# Designing a minibinder for an acyl carrier protein

How does a binder cover exposed methionine and isoleucine side chains when acidic residues lie right beside them? Greasy groups favor burial, while carboxylates need water or a polar partner. That is the problem posed by this site on an acyl carrier protein from Streptacidiphilus.

Target sequence: MHTAPWDQKFERTVRAALPYLEPDEPLLPATSLTDCGLDSMGMIQLTEVLERTYGVSFPPGTMPTTAFSSAGTLWGAVQTARVTQQLDAADGSGGRRSAGSAGGAAARAGHLAQPWLP

Starting design, a 93-residue helical minibinder: MLSEEERRRREEELTRRGERLVSNFDQIFEFWVELNGIRPDEDVEDVVRRFMRAFRRNFRRIVGPRIYRRYIGRIRELREELVEELRRRRRAR

A model of the two together, with the target as the first chain:
Amino acid sequence: MHTAPWDQKFERTVRAALPYLEPDEPLLPATSLTDCGLDSMGMIQLTEVLERTYGVSFPPGTMPTTAFSSAGTLWGAVQTARVTQQLDAADGSGGRRSAGSAGGAAARAGHLAQPWLP
Amino acid sequence: MLSEEERRRREEELTRRGERLVSNFDQIFEFWVELNGIRPDEDVEDVVRRFMRAFRRNFRRIVGPRIYRRYIGRIRELREELVEELRRRRRAR
């Protein structure tokens, strides 16, 4: 089996965020993203691209740094979000899809509870 | 010489990146703190100084020096807000 566990969209998106991964170097499930140059800004940019690419949401504070440990853990986080959010959409009331908009609730999620901050 | 359309498209993309970074300033700080093992008892001024050096350098690399110049004032304001928030939490402890 020569195919990655993810699709080509994920592959391209992640590679674009890894300045130190050589073009001929494989992206493997165990590949450490931070060793390949992913930093805190890169995590934000990567997360936003993944949200758009897969139609999922990662509200602030819901993605720990460990989700970015490797390509495999990041793919797992994407897949979990896809499954969970598809189930929520499918299990909602069949007649009222407009209630799914993320209005005021998103504004309140802007403050992260960080244990480090005194 | 780039065409005007190519230049405009590039500028729009770089601006989009800059907006994303400033809009997520707090989250970027929290990731940076965790990645760098910053301890709760470290000096607020020192932590912010170290973070901002990395933030500004990487911001400029991502958007380029011309676009970066547009953000200098907003980045300064974000730093000031961060310092005040961290000091407020230290006092409430």
């Amino acid at each position: 089996m020569h195919t990655a566990p993810w699709d080509q969209k994920f592959e391209r998106t992640v590679r674009a965020a890894l300045p130190y991964l050589e073009p001929d170097e494989p992206l493997l499930p165990a590949t450490s993203l931070t060793d390949c140059g992913l930093d805190s800004m890169g995590m934000i940019q990567l997360t936003e691209v993944l949200e758009r690419t897969y139609g999922v949401s990662f509200p602030p504070g819901t993605m720990p740094t460990t989700a970015f440990s490797s390509a495999g853990t990041l793919w797992g986080a994407v897949q979990t979000a896809r499954v969970t959010q598809q189930l929520d959409a499918a299990d909602g009331s069949g007649g009222r899809r407009s209630a799914g908009s993320a209005g005021g609730a998103a504004a309140r999620a802007g403050h992260l509870a960080q244990p480090w901050l005194p | 010489m780039l065409s005007e359309e190519e230049r405009r498209r590039r500028e729009e993309e770089l601006t989009r990146r800059g907006e994303r970074l400033v809009s997520n300033f707090d989250q970027i700080f929290e990731f940076w703190v965790e990645l760098n093992g910053i301890r709760p008892d470290e000096d607020v001024e020192d932590v912010v100084r170290r973070f901002m050096r990395a933030f500004r350098r990487n911001f400029r690399r991502i958007v380029g020096p011309r676009i970066y110049r547009r953000y200098i004032g907003r980045i300064r304001e974000l730093r000031e807000e961060l310092v005040e928030e961290l000091r407020r939490r230290r006092r409430a402890r």

Every structure and outcome here is a computer prediction, not a measurement. Residues belong to the binder unless called the target's, and the starting design is our first lead.

## 1. Positions 35, 39 and 58

How do L35W, R39I and N58R together change affinity?

Result: They probably lower it. In the current lead, Leu35 rests on target Asp39, Ser40 and Met43, the Arg39 backbone hydrogen-bonds to target Trp116, and Asn58 touches target Met41. The mutant has no reliable pose, so the cause is unclear.

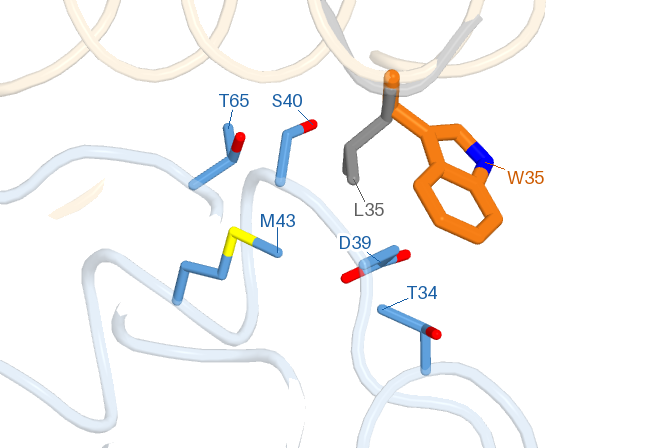
L35W overlaid on the earlier pose near target Asp39, Ser40 and Met43, with the old side chain gray, the new orange and target residues blue. These views use one predicted model apiece and draw its polar contacts as dashes; the discussion ignores those that don't recur across predictions.

## 2. Positions 30, 54 and 58

Which way do E30D, A54D and N58R shift affinity?

Result: Upward; affinity likely rises. On helix 2, Arg58 keeps the contact with target Met41 and adds a salt bridge to target Asp39, suiting a greasy patch with an acidic edge. Asp30 gains a hydrogen bond to target Gln114, while position 54 makes no steady contact. No replacement earns sole credit, and all three enter the current lead.

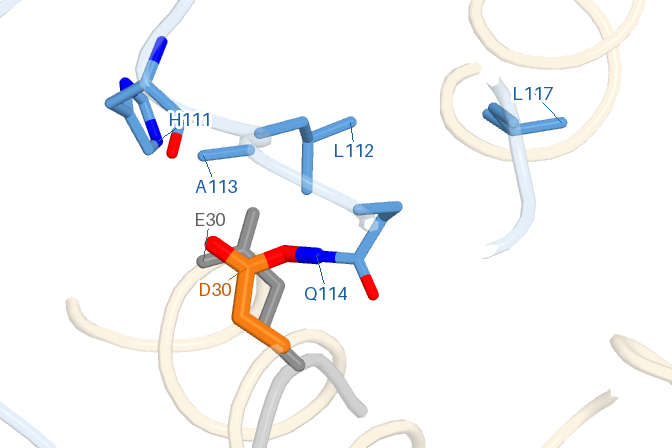
E30D beside target Leu112 and Gln114.

## 3. Positions 16, 35 and 89

Would dropping the R16L, L35F, R89L mutant mean missing a better binder?

Result: No; predicted binding declines sharply, with no dependable pose. The mutant removes a like-charge pairing between Arg16 and target Arg52, but also enlarges Leu35 and gives up Arg89, which hydrogen-bonds to the backbone of target Leu112.

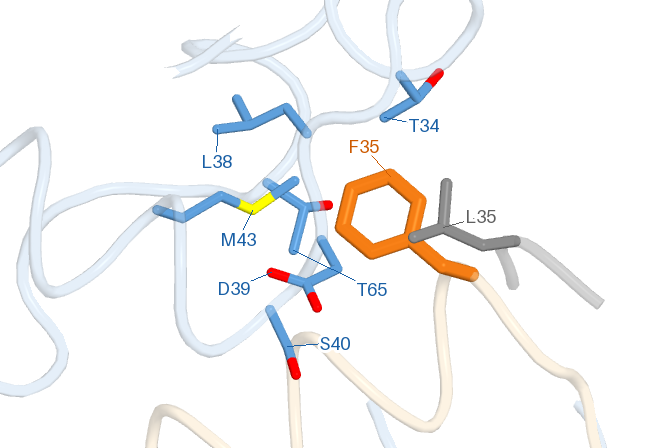
L35F near target Asp39, Ser40 and Met43.

## 4. Positions 20, 28 and 34

Do R20Q, I28Y and E34T improve or worsen binding?

Result: They are predicted to worsen it greatly, leaving the pose uncertain. In the current lead, Arg20 pairs with target Glu51, Ile28 lies against target Met41 and Ile44, and Glu34 hydrogen-bonds to target Thr65. Any of these helix 1 changes could be responsible.

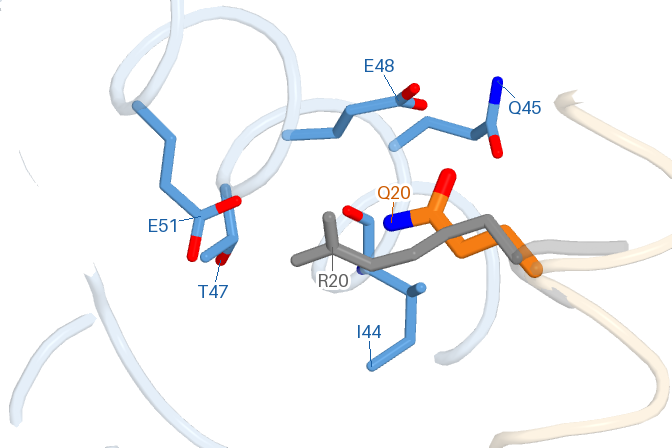
R20Q overlaid on the earlier pose near target Glu48 and Glu51.

## 5. Positions 17, 31 and 90

Assume R17Y, F31Q and R90L are introduced. Is binding predicted to drop?

Result: Yes, steeply, and no convincing pose emerges. Arg17 and Arg90 only graze the target, whereas Phe31 nestles among target Ser40, Met43, Ile44 and Thr65. Trading that ring for a polar amide is the likeliest cause.

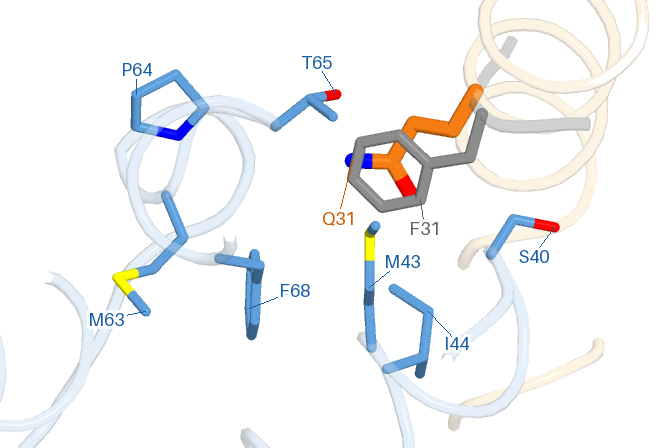
F31Q among target Ser40, Met43, Ile44 and Thr65.

## 6. Positions 21, 39 and 59

How do L21I, R39Y and F59A change affinity?

Result: They probably lower it. Ile21 keeps target Met41 but loses target Ile44 and Gln45. Ala59 scarcely reaches the methionine that Phe59 covered, and Tyr39 loses a faint contact with target Trp116. Thinner hydrophobic packing plausibly explains the decline.

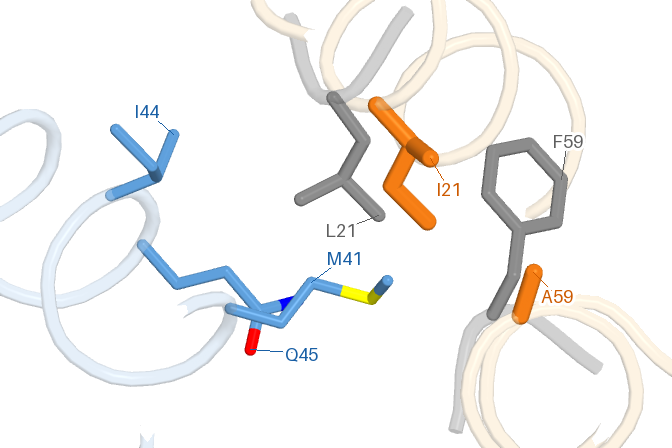
L21I and F59A around target Met41, Ile44 and Gln45.

## 7. Positions 16 and 59

In which direction do R16L and F59H move affinity?

Result: Downward; it likely falls a long way, and the pose is unresolved. Arg16 again loses its charge, while histidine puts a more polar ring where Phe59 meets target Met41, presumably a poorer match.

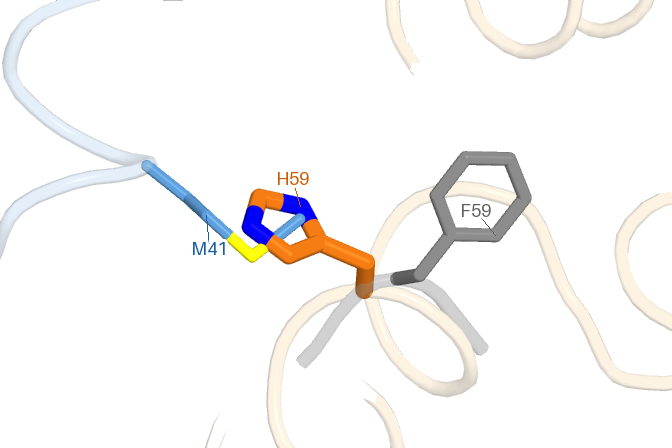
F59H overlaid on the earlier pose beside target Met41.

## 8. Positions 31 and 40

Would skipping the F31R, P40L mutant cost us a better binder?

Result: No; computed binding is far weaker, with no trustworthy pose. Pro40, in a loop, only brushes target Trp116. Suspicion falls more on placing a charge in the hydrophobic seat of Phe31, though the proline may matter for loop shape.

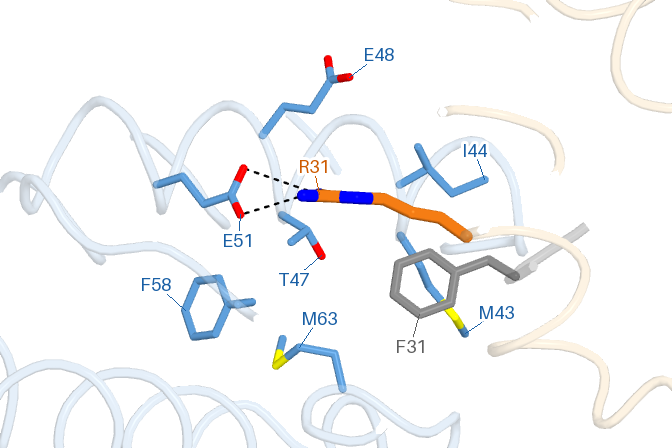
F31R near target Met43, Ile44 and Glu48.

## 9. Position 16

Does R16L alone improve or worsen binding?

Result: It worsens predicted binding. Leu16 escapes target Arg52 but finds no steady partner. Arg20 now sits near that positive charge, and Asp30 and Val33 lose contacts with the target's tail. The repulsion may simply have moved. This loss is smaller than in mutants 3 and 7, suggesting their other replacements also hurt.

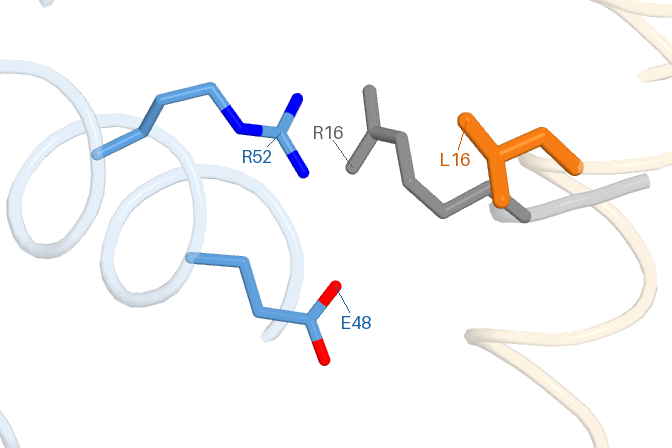
R16L near target Glu48 and Arg52.

## 10. Position 20

Suppose we introduce R20L. Is binding predicted to drop?

Result: No, it is predicted to rise. Leu20 gives up the salt bridge to target Glu51 but packs against target Ile44, Gln45 and Glu48. Covering this helical surface apparently outweighs the ion pair. Asp30 also trades its hydrogen bond to target Gln114 for one to the backbone of target Leu112. This mutant becomes the current lead.

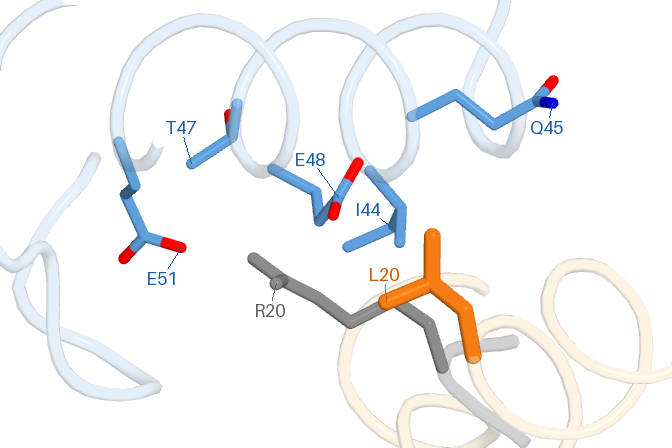
R20L beside target Ile44, Gln45, Glu48 and Glu51.

## 11. Positions 59 and 93

What do F59R and R93W do to affinity?

Result: They probably lower it greatly. At the binder's end, Trp93 spreads over target Trp116, Leu117 and Pro118, where Arg93 met only Leu117. Arg59, however, hardly touches target Met41. Extra tail contact seems unable to repay weaker packing on the methionine.

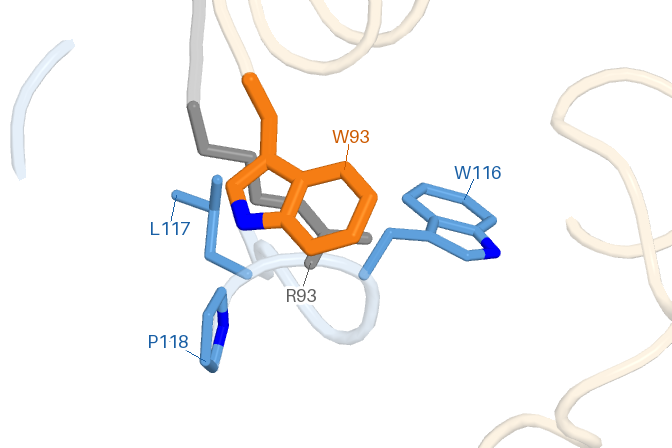
R93W beside target Trp116, Leu117 and Pro118.

## 12. Positions 17 and 78

Which way do R17Q and L78A shift affinity?

Result: Upward; affinity likely rises. Gln17 hydrogen-bonds to target Gln45, which Arg17 only grazed, and amides pair well as donor and acceptor. Position 78, on helix 3, has no steady target contact before or after. The new bond is a plausible but unisolated cause, and both replacements join the current lead.

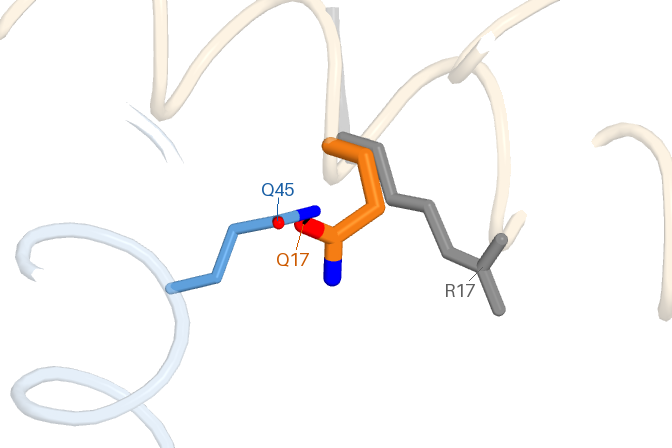
R17Q beside target Gln45.

## 13. Positions 35 and 86

Would leaving out the L35F, L86P mutant mean overlooking a better binder?

Result: No; modelled binding falls sharply. Phe35 keeps only target Thr34, losing target Asp39, Ser40 and Met43. Pro86 exchanges target Leu112 and Trp116 for Leu117, and may distort helix 3.

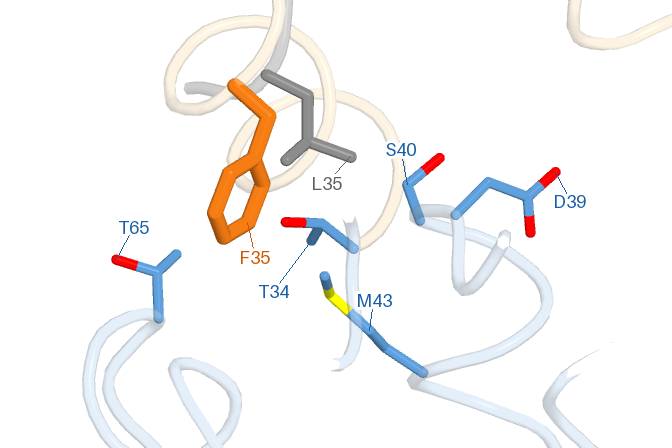
L35F near target Thr34, Asp39, Ser40 and Met43.

## 14. Positions 35, 82 and 93

Do L35P, L82K and R93L help or harm binding?

Result: They are predicted to harm it severely. The pose shifts, and none of the new residues holds a steady contact. Proline may disrupt the end of helix 1, while lysine is a poor substitute for Leu82 against target Leu112.

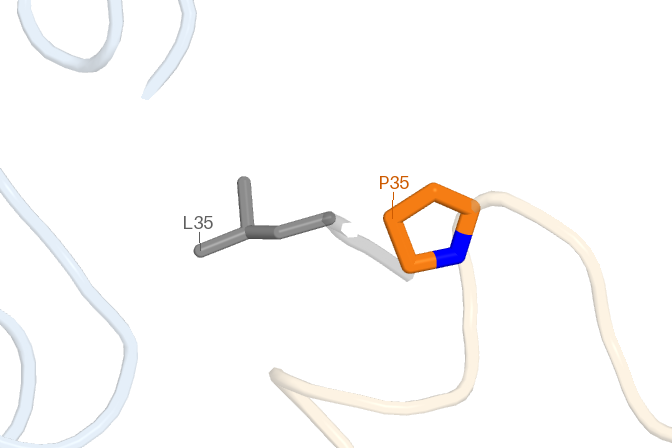
L35P with the old binder overlaid on the new pose and no target residue close enough to draw.

## 15. Positions 27, 47 and 89

With Q27Y, V47F and R89S, is binding predicted to drop?

Result: Yes, and the pose moves. Tyr27 leans on target Pro60 and Gly61, losing the Gln27 hydrogen bond to that glycine's backbone and the contact with target Ile44. Phe47 leaves target Trp116, and Ser89 loses the arginine's bonds to the backbone of target Ala109 and Leu112.

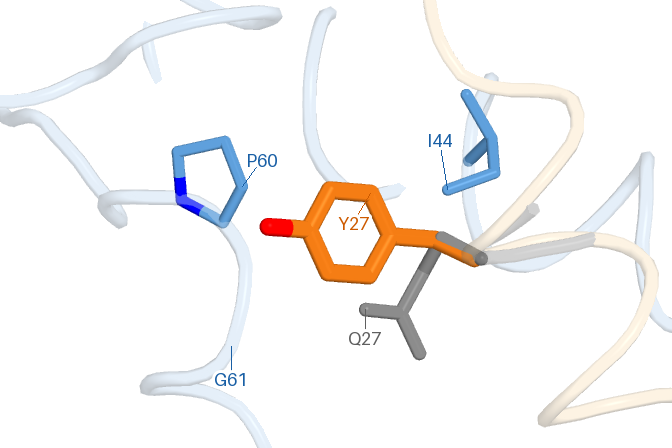
Q27Y near target Ile44, Pro60 and Gly61, with the old binder overlaid on the new pose.

## 16. Position 29

How does F29Y change affinity?

Result: It probably leaves it about unchanged. Phe29 only skims target Leu112, and Tyr29 makes no steady contact. Asp26 and Asp30 lose tail contacts too, suggesting these contribute little. The current lead stays.

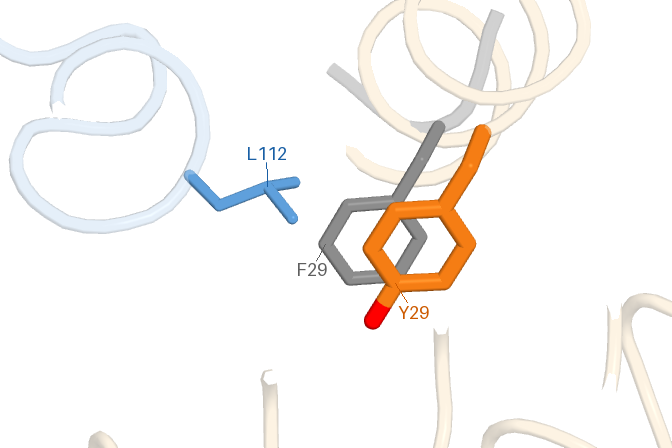
F29Y near target Leu112.

## What this target asks of a binder

The best design is mutant 12, carrying R17Q, R20L, E30D, A54D, N58R and L78A. Its modelled interface is confident, and its predicted binding is far better than the starting design's.

Final sequence: MLSEEERRRREEELTRQGELLVSNFDQIFDFWVELNGIRPDEDVEDVVRRFMRDFRRRFRRIVGPRIYRRYIGRIREAREELVEELRRRRRAR

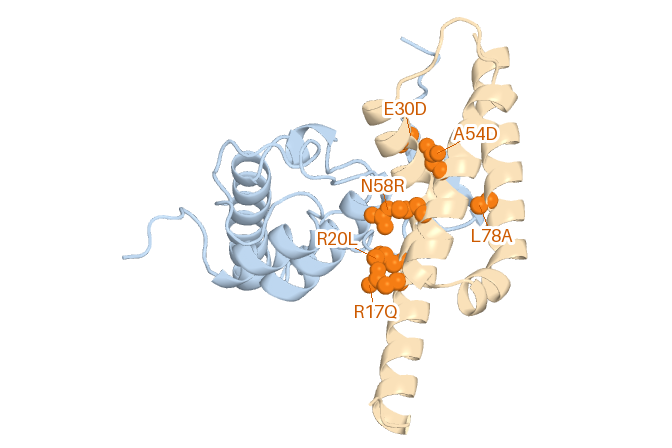
The final complex, with the target pale blue, the binder pale orange and side chains that differ from the start as orange spheres.

The predictions favor hydrophobic cover for target Met41, Met43 and Ile44: aromatic Phe31 and Phe59, with aliphatic Leu20, Leu21, Ile28 and Leu35. Around that patch they favor matched polar partners: Arg58 for target Asp39, Gln17 for target Gln45, and Arg16, which in the final model pairs with target Glu48. Leu82, Leu86 and Arg89 hold the target's tail.

They disfavor polar or small residues at 31 and 59, bulky rings or proline at 35, and leucine at 16. Only the replacements at 16, 20 and 29 are tested alone, so the other preferences remain inferences.